The site on this cyanobacterial HEPN domain-containing protein posed a problem of mixed chemistry. Aromatic and aliphatic side chains lay among charged ones, so a binder had to cover nonpolar surface without stranding polar groups away from water. The binder was a nanobody of 122 residues, numbered sequentially along its chain, as was the target.

Target sequence: MYSISKAALKEEVEKLAEKAFHQRLISGYGDGEFPNKYQIVYEGKPRHFSLEHARIFLEELMQW

Starting nanobody: QVQLAESGGGLVQAGGSLRLSCAASGRTDGIHAMGWFRQAPGKERDFVAGIQFVSGNTYYADSVKGRFTITRDNYKNTLYLQMDSLKPEDTAVYYCKGRSLDVETVATSVVWGQGTLVTVSS

Predicted starting complex, target first:
């Protein structure tokens, strides 16, 4: 059973978040105030995800 | 659920214009992007134009840039495609597509309309 390291996953999430931010699909991103959660501001509201859910959210948001 | 209904297809001479409509009904509050795709006989369904609801950005396939314009009426949940300077190679069934995303569950869904035929004669 293989898993991506937490550091590698966070780097992937930050790259995806930067892309989404430059496409104006989100208006903020980063480590929030909650441990083990990544913050994404979507539709004017802060949203808090695990890193895995943040990755999925950002990937799906950029699909057609 | 969400339903999409296209209208506005028909037969037109090359150089002419058509306007397609796609009406969205049902649970539309999760839709974050909509677009138009087309499928000619024996070919895959190709992207034509799209609009992202959050950013307002529009996107076009190279083959239609400058000739087609996508717009959206937020009030009526209706997507439009204005097609100008039509060519025979634009002949296809045009489909409306919507993408929904549930932010809390990260669940996504795709919905397609039934399609509307556009025939461009030379």
């Amino acid at each position: 059973m293989y898993s991506i390291s937490k550091a590698a996953l966070k780097e992937e999430v930050e790259k995806l978040a930067e892309k989404a931010f430059h496409q104006r699909l989100i208006s903020g991103y980063g480590d929030g105030e909650f441990p083990n959660k990544y913050q994404i501001v979507y539709e004017g509201k802060p949203r808090h995800f695990s890193l895995e859910h943040a990755r999925i959210f950002l990937e799906e948001l950029m699909q057609w | 659920q969400v339903q999409l209904a296209e209208s506005g297809g028909g037969l037109v001479q090359a150089g002419g214009s058509l306007r397609l409509s796609c009406a969205a009904s049902g649970r539309t509050d999760g839709i974050h992007a909509m677009g138009w795709f087309r499928q000619a006989p024996g070919k895959e369904r190709d992207f034509v134009a799209g609009i992202q609801f959050v950013s307002g950005n529009t996107y076009y396939a190279d083959s239609v840039k400058g000739r087609f314009t996508i717009t959206r009426d937020n009030y009526k949940n209706t997507l439009y495609l204005q097609m100008d300077s039509l060519k025979p190679e634009d002949t296809a069934v045009y489909y409306c597509k919507g993408r929904s995303l549930d932010v809390e569950t990260v669940a996504t869904s795709v919905v397609w309309g039934q399609g509307t035929l556009v025939t461009v004669s030379s």

All structures and changes in binding described here were computed, and none was measured.

In the starting model, the nanobody's CDR3 lay across the target's helical residues H53, I56, F57, E60 and L61 and reached its strand residues Y42, R47 and F49. CDR2 met the target's R24 and L25, and all three CDRs touched W64, the last residue of the target chain shown. Each mutant was built on, and compared with, the current lead, meaning the best design up to that point.

## G50N

The binder's G50, in CDR2, only grazed the target's W64. G50N ranked higher and became the current lead. Asparagine rested against W64, as did the framework residue F37, while the binder's Q52 and Y59 lost contact and K97 lost its backbone hydrogen bond. The added side chain probably helped seat the tryptophan nearer the framework.

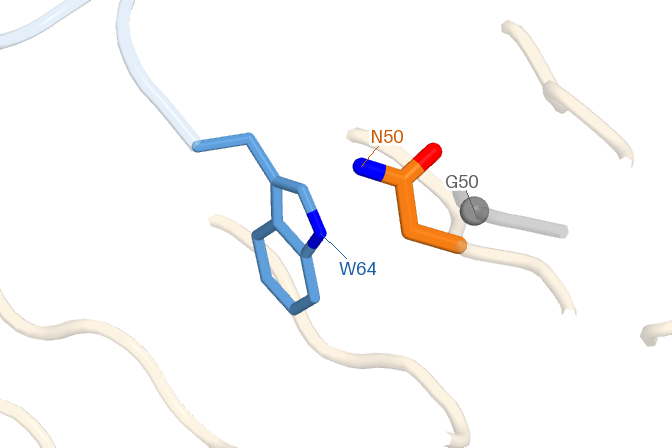
G50N beside target W64, with the old side chain gray, the new one orange and target residues blue. Dashes in these pictures mark polar contacts in a single prediction; the discussion ignores those that don't recur across predictions.

## V54W/N57D

In CDR2, V54 lay against the target's L25 and Y42, and N57 brushed its Q23. The double mutant ranked far lower. It could not be placed reliably on the target, so neither the bulky ring nor the new charge could be singled out as the cause.

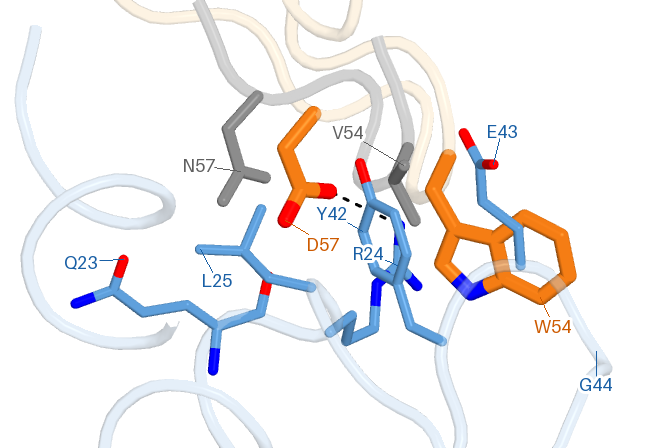
V54W/N57D with target Q23, R24, L25, Y42, E43 and G44.

## A33M

A33 in CDR1 touched the target's W64. Methionine here ranked higher, and the lead now carried G50N/A33M. M33 kept that contact and the binder's S55 gained a backbone hydrogen bond to target R24, although framework F47 left W64. A long, flexible, sulfur-containing side chain may fit an indole ring better than a methyl group does.

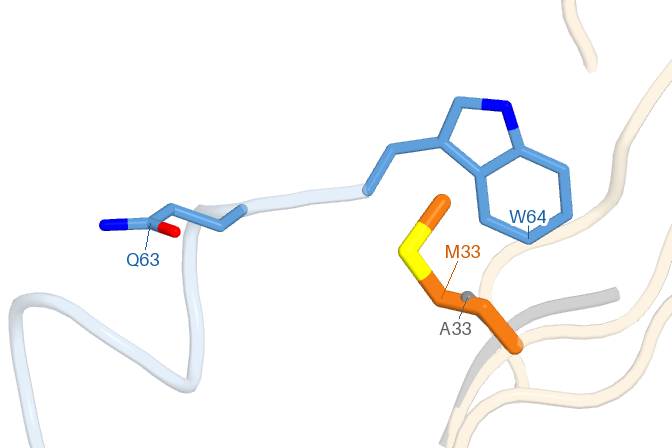
A33M near target Q63 and W64.

## V103L

V103 in CDR3 sat against the target's Y42, R47 and F57. With leucine, the design ranked lower. The same partners remained, but the binder's S55 lost its hydrogen bond to R24. The longer side chain may have nudged the binder out of position.

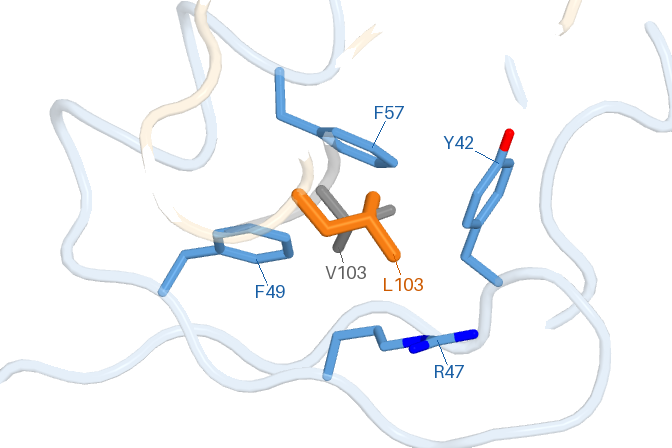
V103L among target Y42, R47, F49 and F57.

## G35N

G35, at the end of CDR1, had only marginal contact with the target's W64. G35N ranked far lower. Asparagine made no firmer contact, and W64 exchanged the binder's F37 for F47, Y59 and a hydrogen bond from K97. The binder's R99 also lost its bond to the backbone of target E60. A side chain here seemed to disturb the seating of the tryptophan.

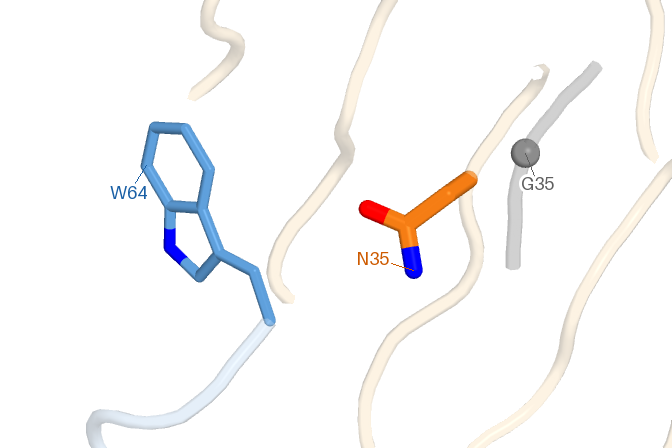
G35N beside target W64.

## Q52I

The CDR2 residue Q52 rested on the target's L25. The isoleucine mutant ranked lower. Although more hydrophobic, I52 scarcely reached L25, while the binder's V54 left Y42 and both S55 and N57 lost hydrogen bonds to R24. A shorter, β-branched side chain probably suited this loop's fit less well.

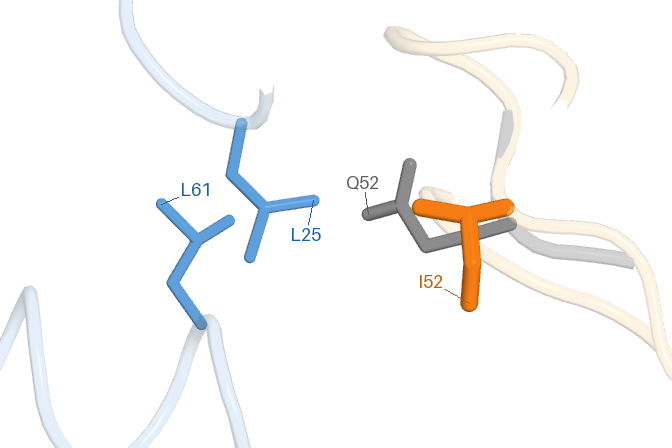
Q52I with target L25 and L61.

## N50G

The binder's N50 lay against target W64, and this mutation restored the original glycine. It ranked far lower. G50 hardly touched the tryptophan, which met the binder's F47, Q52 and Y59 but lost K97. Those substitute contacts apparently could not replace the asparagine, even with M33 present.

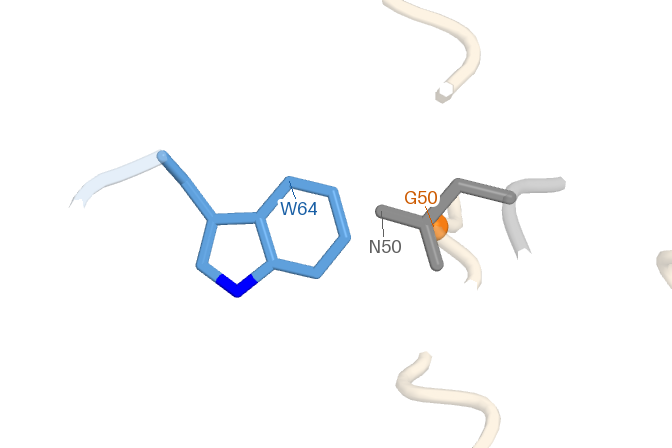
N50G beside target W64.

## N50D

N50, in contact with target W64, was next exchanged for the similarly shaped aspartate. This mutant ranked far lower. The contact persisted, and the only loss was between the binder's L101 and target E60. Charge was the likelier explanation, since a carboxylate is costly to shield from water and lacks the amide's hydrogen-bond donor.

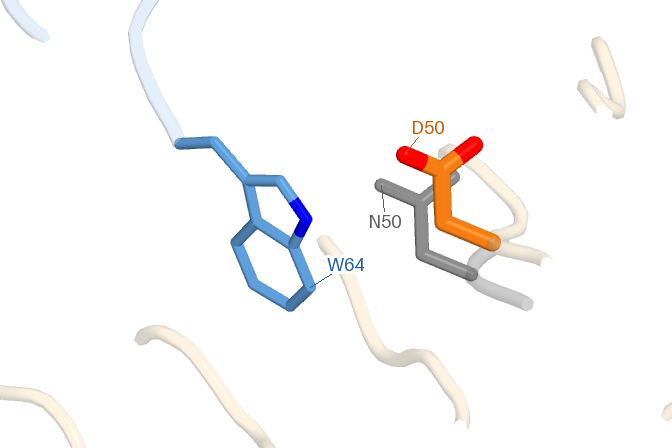
N50D beside target W64.

## L101V/V106I

In CDR3, L101 covered the target's F57, E60 and L61, and V106 met I56 and F57. Together the mutations ranked far lower. I106 added F49 and H53, but V101 retained only F57, and the binder's R99 lost a hydrogen bond to the backbone of Q63. Lost coverage of the helix was a plausible cause, though neither mutation was tested alone.

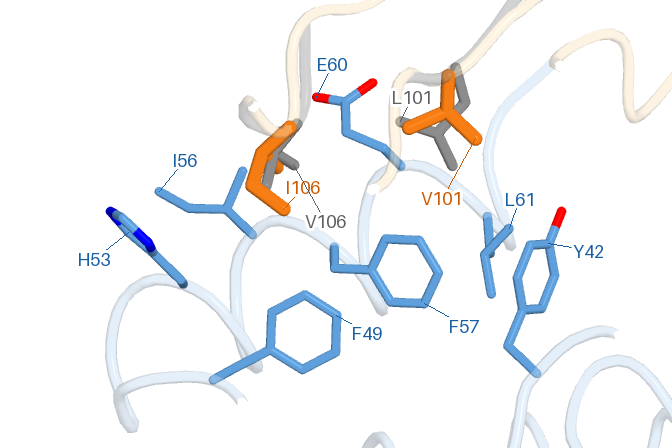
L101V/V106I against target Y42, F49, H53, I56, F57, E60 and L61.

## G35S

The binder's G35, at the fringe of target W64, was changed to serine. The design ranked far lower. S35 found no stable partner, and the binder's F37 and K97 both left W64 as Y59 moved in. Even a small side chain appeared to unsettle this region.

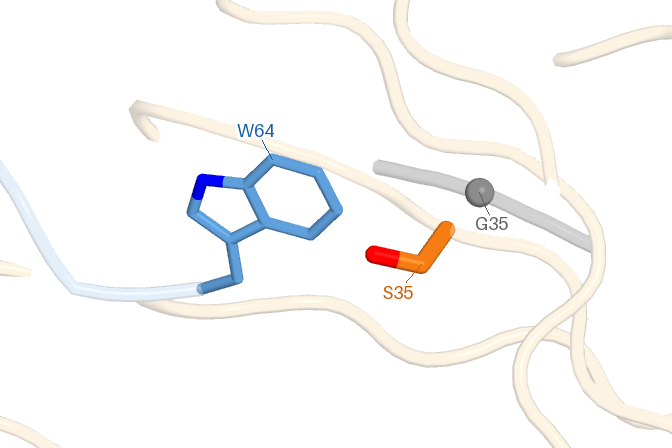
G35S beside target W64.

## G35Q/S55T

G35 grazed the target's W64, while S55 in CDR2 touched R24 and formed a backbone hydrogen bond with it. The pair ranked lower. Q35 reached W64, but the binder's K97 and R99 lost their packing against it. T55 met target E43 instead of R24, and V54 left L25. The binder seemed to have shifted, through either mutation or both.

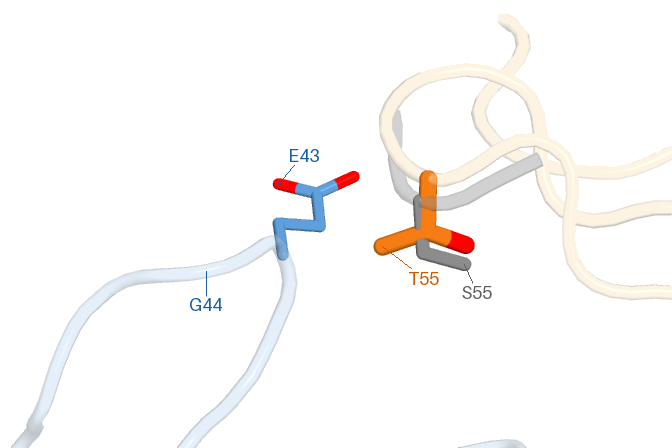
S55T near target E43 and G44, with the old binder laid onto the new pose.

## V103A

The binder's V103, against target Y42, R47 and F57, was shortened to alanine. The ranking was essentially unchanged, and the current lead kept valine. Alanine retained the same partners. Taken with V103L, this suggested a spot that a small side chain could satisfy and a longer one could crowd.

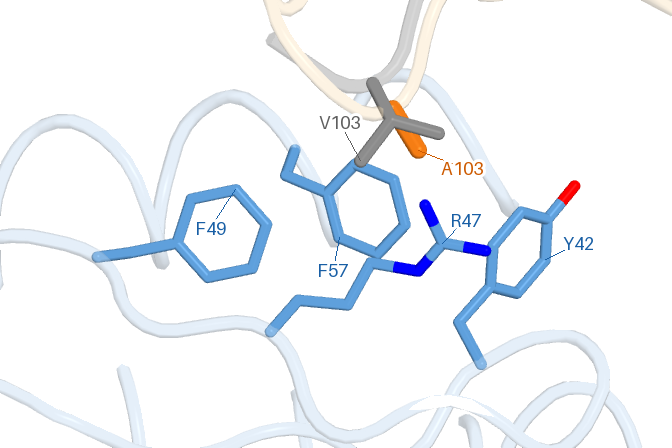
V103A among target Y42, R47, F49 and F57.

## V54W

V54, which touched the target's L25 and Y42, was now changed to tryptophan on its own. It ranked lower. The ring lay on target E43 and G44 instead, and the binder's S55 lost its hydrogen bond to R24. Tryptophan was probably too large for the valine's niche.

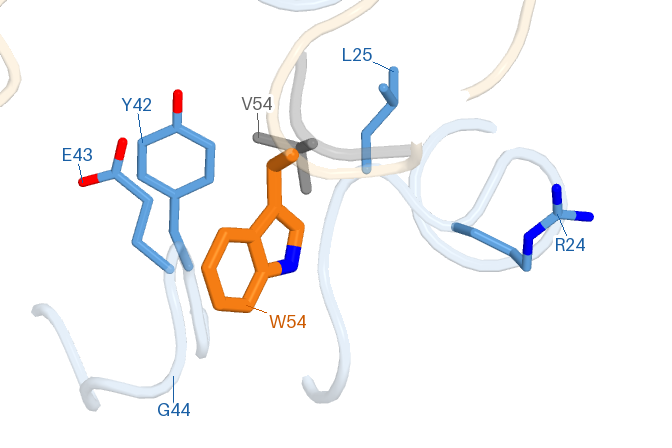
V54W with target R24, L25, Y42, E43 and G44.

## Y59M/T108V

Y59 in CDR2 had no persistent target contact in the current lead, and T108 in CDR3 touched the target's E60. This mutant ranked higher, and both mutations were carried forward. M59 likewise had no steady partner, V108 stayed on E60, and framework F47 returned to W64. Valine may have suited the glutamate's methylene groups, or methionine may have eased packing near the tryptophan, but their contributions were not separated.

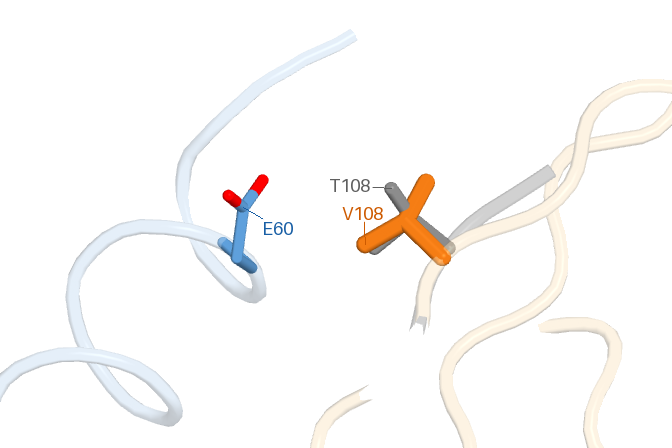
T108V beside target E60.

## N50G with M59 and V108

N50, still against target W64, was reverted to glycine in the updated lead. The mutant ranked lower, by less than the earlier reversion. W64 lost its packing with the binder's F37, F47 and K97, gaining Q52, M59 and a hydrogen bond from K97. Asparagine again appeared to keep the tryptophan near the framework aromatics.

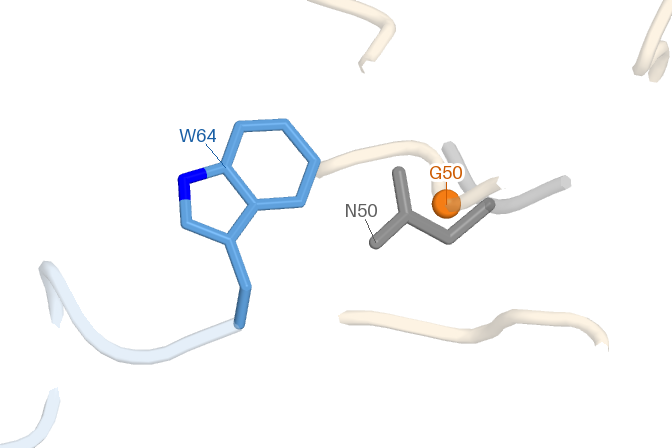
N50G beside target W64.

## M34F

M34 in CDR1 made only glancing contact with the target's W64. Phenylalanine ranked far lower. F34 was just as peripheral, and the sole new contact joined the binder's V106 to target E60, which did not explain the result. This position usually points into the nanobody core, where a rigid ring might distort CDR1.

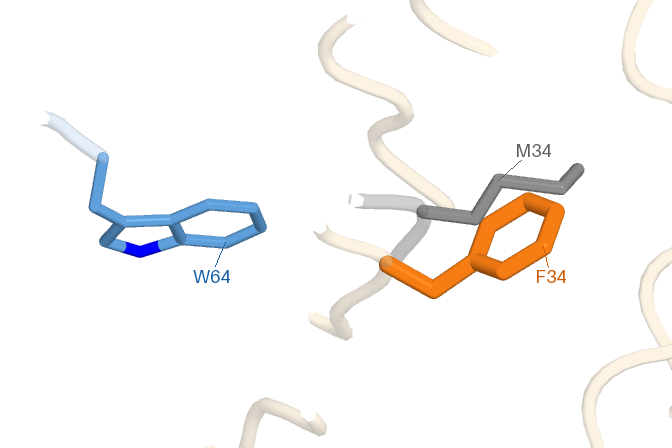
M34F near target W64.

## H32Y

H32 in CDR1 leaned on the target's L61. H32Y ranked far lower. Tyrosine kept L61 and hydrogen-bonded to the backbone of target E60, but the binder's R99 lost its own bond to that backbone, and L101 left E60 and L61. The larger ring seemed to gain its bond at the expense of CDR3.

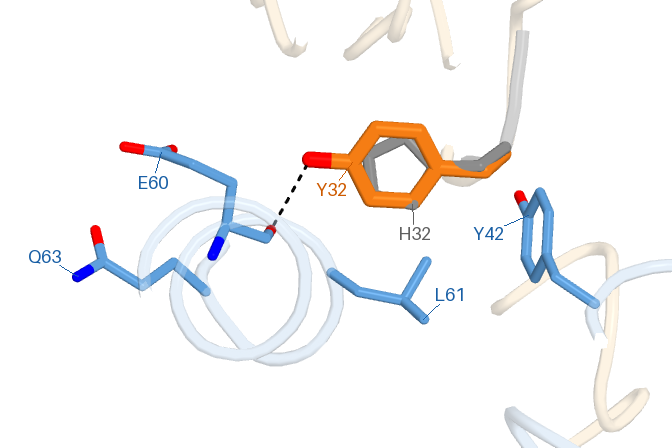
H32Y with target Y42, E60, L61 and Q63.

## G35S with M59 and V108

G35, still skirting the target's W64, was again replaced by serine. This design ranked far lower. S35 had no lasting contact, and the binder's F37, F47 and K97 all left W64. A new hydrogen bond from H32 to target E60 evidently did not compensate, reinforcing the inference that the tryptophan sat best beside glycine.

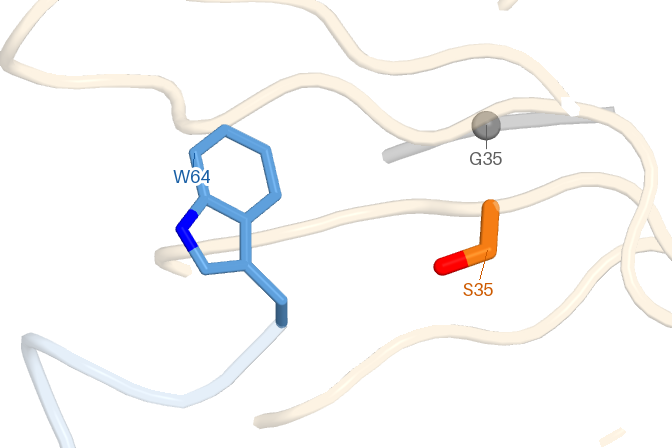
G35S beside target W64.

## The resulting design

The best design overall carried A33M/G50N/Y59M/T108V and ranked far higher than the starting nanobody in predicted binding. Its modelled interface was of moderate confidence.

Final nanobody: QVQLAESGGGLVQAGGSLRLSCAASGRTDGIHMMGWFRQAPGKERDFVANIQFVSGNTMYADSVKGRFTITRDNYKNTLYLQMDSLKPEDTAVYYCKGRSLDVETVAVSVVWGQGTLVTVSS

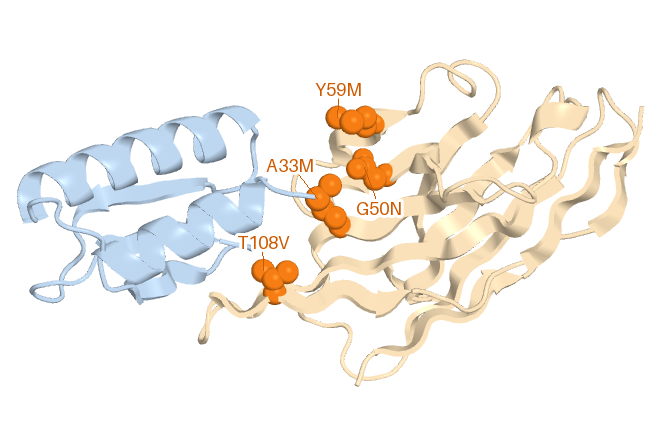
The final complex, with the target pale blue, the binder pale orange and side chains that differ from the start as orange spheres.

## What the target wanted

The predictions favored close enclosure of the target's W64 by the binder's M33, F37, F47, N50, K97 and R99. Position 33 did better with methionine than alanine, and position 50 did better with a neutral amide than with glycine or aspartate. Glycine was preferred at 35, where every mutant bearing a side chain ranked lower.

Along the target helix, the favored models paired the binder's R99 with E60 in a salt bridge and with the E60 and Q63 backbones through hydrogen bonds. Aliphatic CDR3 residues covered the surrounding surface, with L101 on F57, E60 and L61, V106 on H53, I56 and F57, and V108 on E60. V108 was supported only jointly with M59. Valine or alanine sufficed at binder position 103, facing target Y42 and R47. In CDR2, the predictions favored keeping Q52 and V54 against target L25, with S55 beside R24.

The changes to avoid, on these predictions, were extra bulk at binder positions 32, 34, 54 and 103, isoleucine at 52, negative charge at 50 and the L101V/V106I pair. A new contact was a poor bargain when it displaced existing ones around the target's W64 and E60.